User: The target is the ribosomal silencing factor RsfS from a Bacillota bacterium: MHRFRRRWIRPASISSSSWEGIIAASERGESTLTPTEIATHAARIALDKRASDVQILDLQGLTIMTDYFVIASGDNVQLVRAVCNGISEYLEERGVYYRRLEGWDEARWVLMDYGDVIVHVFQDDARKYYDLERLWGDAPRLRPVGEGETLRLVGVDE
The starting antibody Fv is: VH: QVQLVQSGAEVKKPGSSVKVSCKASGGRFKSLNVSWVRQAPGQGLEWMGGIITAYGEINYAQKFQGRVTITADESTSTAYMELSSLRSEDTAVYYCARLIGNLWLIGFWGQGTLVTVSS VL: DIVMTQSPDSLAVSLGERATINCKSSQSVTDPHGGMKYLAWYQQKPGQPPKLLIYWAFLRVSGVPDRFSGSGSGTDFTLTISSLQAEDVAVYYCQQGYNGTATFGQGTKVEIK

Folding the sequences together gives this model.
Amino acid sequence: MHRFRRRWIRPASISSSSWEGIIAASERGESTLTPTEIATHAARIALDKRASDVQILDLQGLTIMTDYFVIASGDNVQLVRAVCNGISEYLEERGVYYRRLEGWDEARWVLMDYGDVIVHVFQDDARKYYDLERLWGDAPRLRPVGEGETLRLVGVDE
Amino acid sequence: QVQLVQSGAEVKKPGSSVKVSCKASGGRFKSLNVSWVRQAPGQGLEWMGGIITAYGEINYAQKFQGRVTITADESTSTAYMELSSLRSEDTAVYYCARLIGNLWLIGFWGQGTLVTVSS
Amino acid sequence: DIVMTQSPDSLAVSLGERATINCKSSQSVTDPHGGMKYLAWYQQKPGQPPKLLIYWAFLRVSGVPDRFSGSGSGTDFTLTISSLQAEDVAVYYCQQGYNGTATFGQGTKVEIK
Repeated sequence: MHRFRRRWIRPASISSSSWEGIIAASERGESTLTPTEIATHAARIALDKRASDVQILDLQGLTIMTDYFVIASGDNVQLVRAVCNGISEYLEERGVYYRRLEGWDEARWVLMDYGDVIVHVFQDDARKYYDLERLWGDAPRLRPVGEGETLRLVGVDE
Repeated sequence: QVQLVQSGAEVKKPGSSVKVSCKASGGRFKSLNVSWVRQAPGQGLEWMGGIITAYGEINYAQKFQGRVTITADESTSTAYMELSSLRSEDTAVYYCARLIGNLWLIGFWGQGTLVTVSS
Repeated sequence: DIVMTQSPDSLAVSLGERATINCKSSQSVTDPHGGMKYLAWYQQKPGQPPKLLIYWAFLRVSGVPDRFSGSGSGTDFTLTISSLQAEDVAVYYCQQGYNGTATFGQGTKVEIK
């Protein structure tokens, strides 16, 4: 069906050599992004959608549950849903789909399960109540910096 | 790799005490969050209590209140469980298990320590 | 203490068929402020320590096959194995973590029919 399809448009944030690898992996039915890349892009997109207090918790070496939490806040239902939609649409274009989505209807706490990355988008009252940063207080806290090819993760305390 | 290594098997007489150690290694943990769970032969899992050092929180199951003491030494990454006034019914495998973050849900289990209470 | 009750105590399922295990708590383990579900599921094979499968009632631990799924809220929770495999023969436990305690259900033994 899609052998050698040229309709796949390379996103500006991805180099040509990386794009060739993504196409090849997609043709094999493999995930095209690492957990670090998924977390980084999710956090960047949350910022682009005007979410606040965007953080990544690095859970590697601390639990067997997952590698990263991505945490963001929106001040209303529409913003929370827009952030979630922005993240899912970007990742779907790259062959990455959440396994499960919870909390969509009330959108006080929306959870998107990407396996090795769990995305949490809260309204402020739920964010403060659950305080995932405290529940996972041993986890290094990261944030995205840069754009496109310069996009990377840095420590929050740096 | 995260590892929880427990002290070796023990044989005890009724009325005595046992102290089991649990050393955590191979992770990036700042705090030591451990539950103790036992399993008698052929029986289910029984939570005894646990500690979250980040909060200074220690909780005991009602059944063991007064007989169990749970402590932790963050400098050696080692937790301890002491059970006193042993009875034959206390014969079991005793597990230490690291909690998920600062939650009272269990994430990773030690290998278990067999404690046999017999006269 | 919150009492956790599993059903059935044992169940035999044909290879490739669906296995369903229920867990009921004596009081809610779903937090009313945002619906966090303080429930986990474990698998235990003979001679081994238990292994975490699912936390927060529905999140699968990394590396756990997608045939395992969790659901439920309030006091009623379910573990489903959509297509039972030979390696899934084990005892399964639910565990609540609400209000600073960590009690287990009595266990459900799953066997091949």
Where do they meet?

Model: The heavy-chain loops reach target D58, the L62–M65 loop, helical R134 and L135, and D138. The light-chain loops cover target strand residues around W109 and helical Y129 and Y130. Numbering is sequential along each chain. All structures and outcomes here are computed, not measured.

User: Gain, loss or no change from heavy-chain Y55E with light-chain F58L?

Model: A predicted gain, making this variant the current lead. In CDR-H2, E55 turns packing against target R134 into a salt bridge. In CDR-L2, the smaller L58 keeps target R100 and E102 but loses L111. Charge pairing plausibly helps, though neither replacement is tested alone.

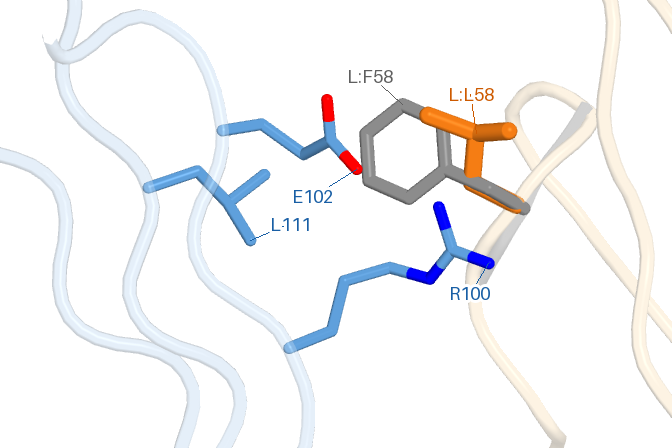
Light-chain F58L beside target R100, E102 and L111, with the old side chain gray, the new one orange and target residues blue. The close-ups each come from a single predicted structure, whose polar contacts are dashed; a bond that most other predictions lack is treated as absent in the text.

User: Predict the consequence of heavy-chain I100F with light-chain G34Q.

Model: Probably no change in engagement, so the current lead stays. In CDR-H3, F100 meets target M65 and W136 just as isoleucine does. In CDR-L1, Q34 adds contacts with target R108, A126 and Y130, while light-chain V61 loses target I64.

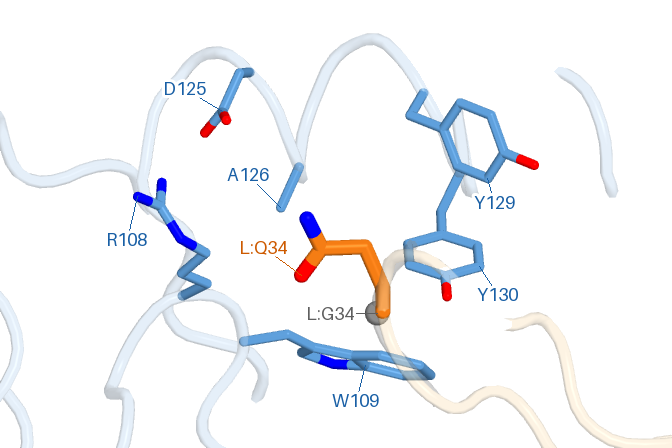
Light-chain G34Q beside target R108, A126 and Y130.

User: How would binding shift with heavy-chain F29I and light-chain D31F?

Model: It would likely weaken, so neither is kept. In CDR-H1, I29 only grazes target L62, which phenylalanine rests against. In CDR-L1, F31 still meets target Y129 and Y130, but its ring cannot supply aspartate's hydrogen bond to Y129.

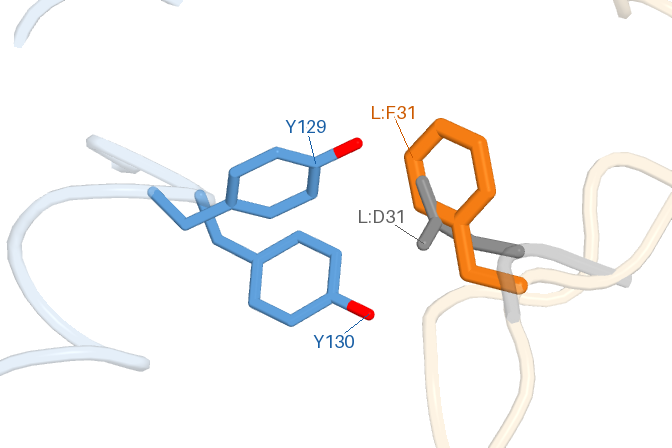
Light-chain D31F beside target Y129 and Y130.

User: What happens to affinity with heavy-chain F29L/G101Y?

Model: Predicted affinity falls sharply, and both are dropped. Y101 packs against target R134 and L135, but L29 leaves target L62, and heavy-chain R28 loses its bonds to target D58 and G61. Either replacement might be displacing CDR-H1.

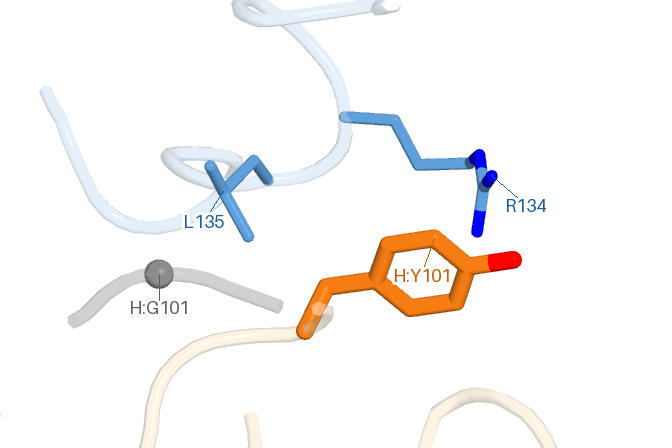
Heavy-chain G101Y beside target R134 and L135, with the old binder laid onto the new pose.

User: Gain, loss or no change from light-chain M36Q/L58W/R60V?

Model: A large predicted loss, so the current lead stands. W58 reaches target L111, and V60 removes a positive charge near target R99. However, polar Q36 keeps only target W109, losing methionine's packing and backbone hydrogen bond with Y130. That may outweigh the rest.

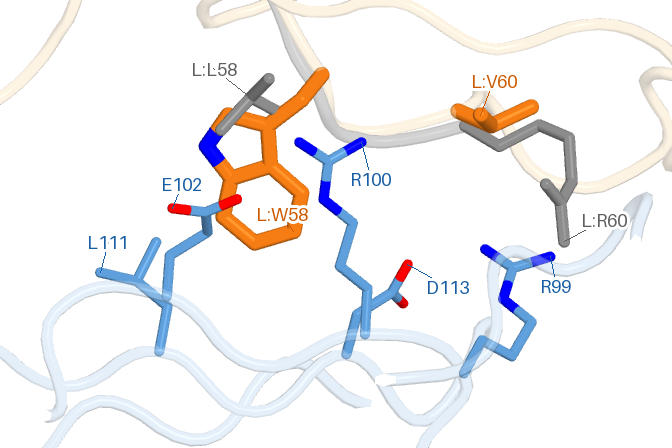
Light-chain L58W/R60V beside target R99, R100, E102 and L111.

User: Predict the consequence of light-chain H33Y/G35S.

Model: Probably stronger engagement, and this becomes the current lead. Histidine's packing is limited to target Y129, whereas the larger Y33 also covers A126 and Y130 and hydrogen-bonds to D125. S35 keeps glycine's backbone bond to target Y130 and adds packing there and on W109. Together they seem to fit CDR-L1 more closely to this aromatic patch.

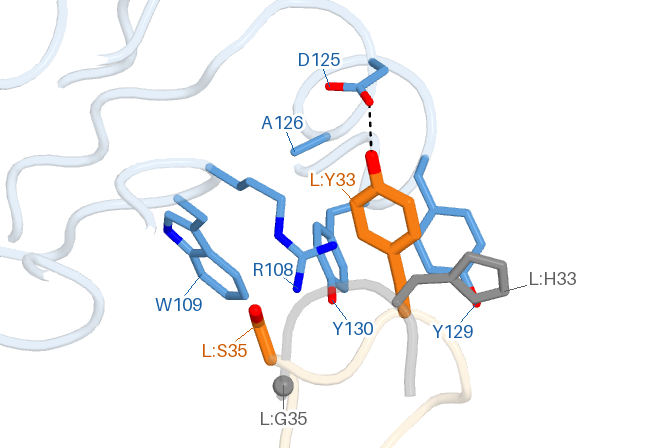
Light-chain H33Y/G35S beside target W109, D125, A126, Y129 and Y130.

User: How would binding shift with heavy-chain S31D/L103G and light-chain D31N?

Model: It would likely weaken greatly, so none is kept. The predicted pose is too uncertain to read new contacts. In the current lead, heavy-chain S31 hydrogen-bonds to target D138, heavy-chain L103 rests on target L135, and light-chain D31 bonds to target Y130. An aspartate could repel D138, and glycine has no side chain to cover L135.

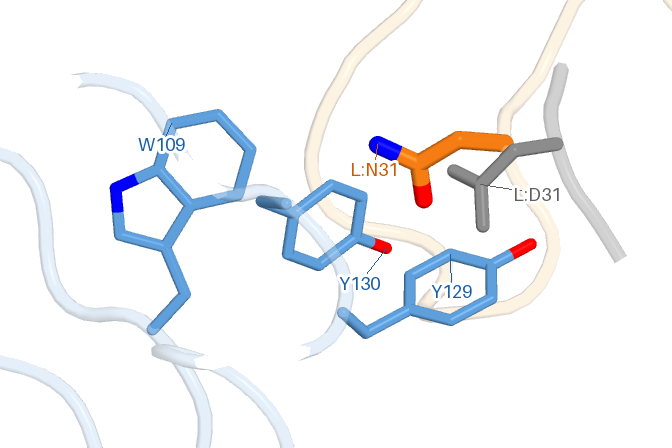
Light-chain D31N beside target W109, Y129 and Y130, with the variant laid onto the earlier design's pose.

User: What happens to affinity with heavy-chain F29L and light-chain G34R?

Model: Predicted affinity falls, and the pair is set aside. L29 has no stable target contact. R34 packs against target Y130, but neighboring light-chain Y33 loses its packing on target D125 and A126, and light-chain M36 leaves target L135. Either site could be responsible.

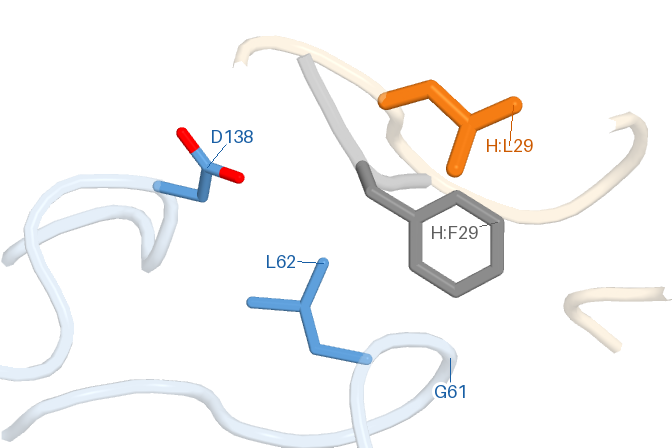
Heavy-chain F29L beside target G61, L62 and D138.

User: Gain, loss or no change from heavy-chain F108T with light-chain L58M?

Model: No predicted change, so the current lead remains. The smaller T108 only brushes target I64, but light-chain L52 picks up that contact, perhaps compensating. M58 lies against target R100 and E102 much like leucine, though without the backbone bond to R100.

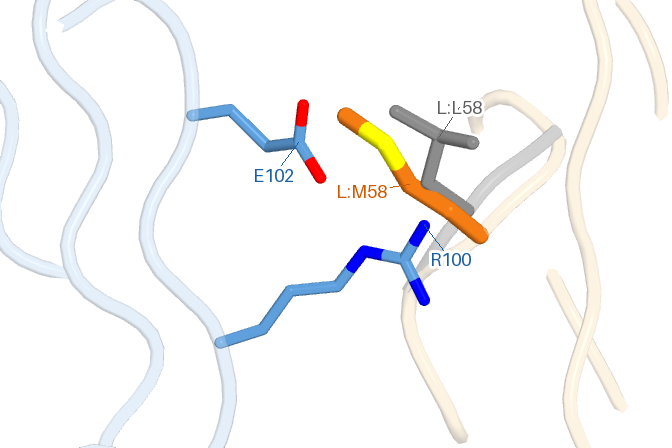
Light-chain L58M beside target R100 and E102.

User: Predict the consequence of heavy-chain N102R/G107D/F108I.

Model: Probably stronger engagement, and this variant is now the current lead. In CDR-H3, D107 hydrogen-bonds to target T63 and packs on I64, which glycine hardly reaches. I108 keeps the I64 contact, and heavy-chain R98 gains a bond to the backbone of target L62. R102 gives up asparagine's bonds to target R134 and L135 and sits near R134's like charge, so its contacts don't explain the gain.

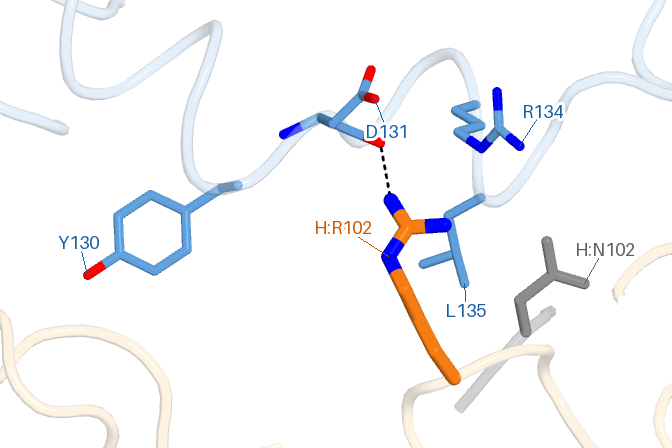
Heavy-chain N102R beside target R134 and L135, with the old binder laid onto the new pose.

User: How would binding shift with heavy-chain K30R/D107A?

Model: It would likely weaken considerably, so both are discarded. R30 adds a salt bridge to target D138, but A107 cannot hydrogen-bond to target T63 and scarcely meets I64. Heavy-chain R28 and R98 also lose bonds to target D58 and L62, respectively. Those losses may outweigh the new bridge.

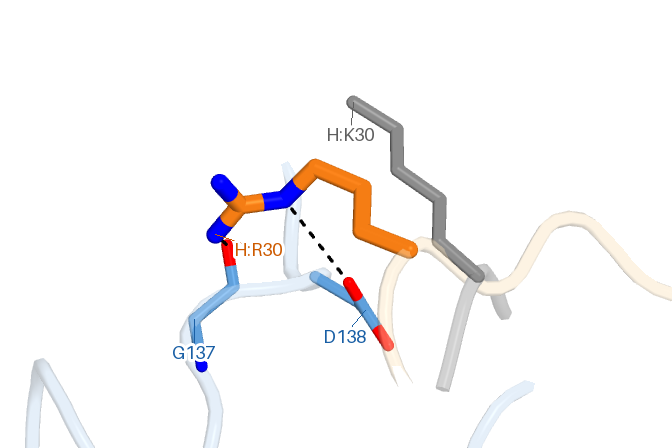
Heavy-chain K30R beside target G137 and D138.

User: What happens to affinity with heavy-chain R28K/I100R/R102L?

Model: Predicted affinity drops steeply, leaving the current lead in place. R100 trades packing on target L135 for a salt bridge to D138, and L102 packs against target R134 and L135. K28 merely rests on target L62, losing arginine's bonds to D58, Q60 and G61. Positive charge alone may not be enough there.

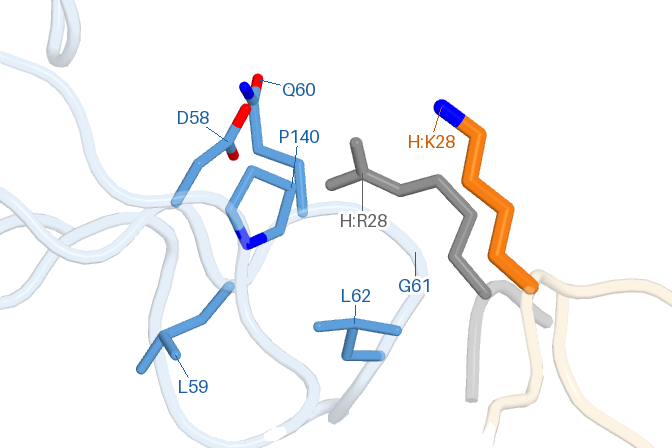
Heavy-chain R28K beside target D58, Q60, G61 and L62.

User: Gain, loss or no change from heavy-chain D107E with light-chain L58E?

Model: A predicted loss, so neither carries forward. E107 keeps the hydrogen bond to target T63 and adds one to I64's backbone. E58 forms a salt bridge with target R100 but sits near acidic E102, and the next CDR-L2 residues lose packing on target D113, R99 and M65. These mixed charges may suit a neutral side chain better.

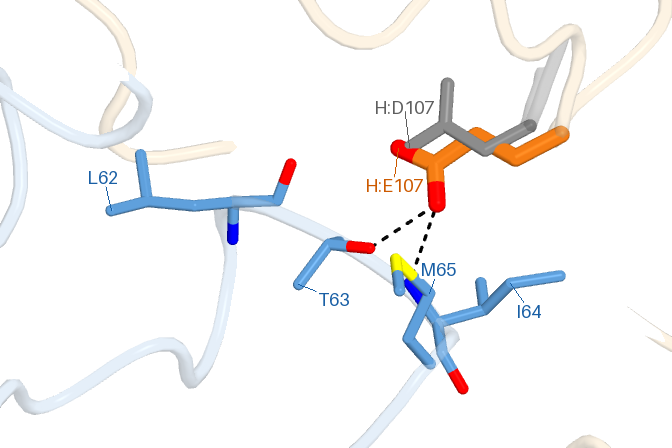
Heavy-chain D107E beside target T63, I64 and M65.

User: Predict the consequence of heavy-chain S31R with light-chain D31N/S35R.

Model: Probably much weaker engagement, so none is adopted. Heavy-chain R31 keeps the backbone bond to target D138 without forming a salt bridge. Light-chain N31 still bonds to target Y130 but loses Y129, and light-chain R35 keeps target W109 but loses Y130. A looser hold on the tyrosines may contribute.

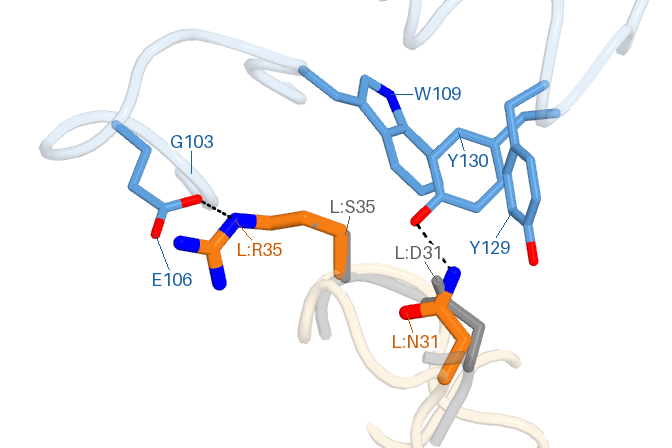
Light-chain D31N/S35R beside target W109, Y129 and Y130.

User: Which design comes out best overall?

Model: The one with heavy-chain Y55E/N102R/G107D/F108I and light-chain H33Y/G35S/F58L. It is predicted to bind far better than the start, with a confidently modelled interface.

Its sequence is: VH: QVQLVQSGAEVKKPGSSVKVSCKASGGRFKSLNVSWVRQAPGQGLEWMGGIITAEGEINYAQKFQGRVTITADESTSTAYMELSSLRSEDTAVYYCARLIGRLWLIDIWGQGTLVTVSS VL: DIVMTQSPDSLAVSLGERATINCKSSQSVTDPYGSMKYLAWYQQKPGQPPKLLIYWALLRVSGVPDRFSGSGSGTDFTLTISSLQAEDVAVYYCQQGYNGTATFGQGTKVEIK

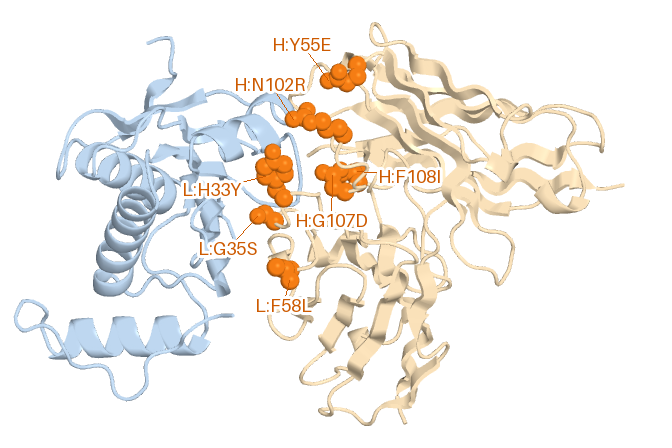
The whole final complex, with the target pale blue, the binder pale orange and side chains that differ from the start as orange spheres.

User: What does this target want from a binder?

Model: Every variant combines replacements, so single-position preferences are inferences. On the heavy-chain side, the predictions favor arginine at 28 for target D58, glutamate at 55 for target R134, aspartate at 107 for target T63, and hydrophobic residues at 100 and 103 around target L135.

On the light-chain side, they favor aspartate at 31, tyrosine at 33, a small serine at 35 and methionine at 36 around target W109, Y129 and Y130. W56, never varied, covers a hydrophobic patch including target F69, W109 and L111. Position 58 suits a neutral, medium-sized leucine or methionine.

The predictions argue against replacing light-chain D31 or heavy-chain F29, although the latter loses its target contact in the final design. They also argue against adding salt bridges at the expense of existing packing and hydrogen bonds.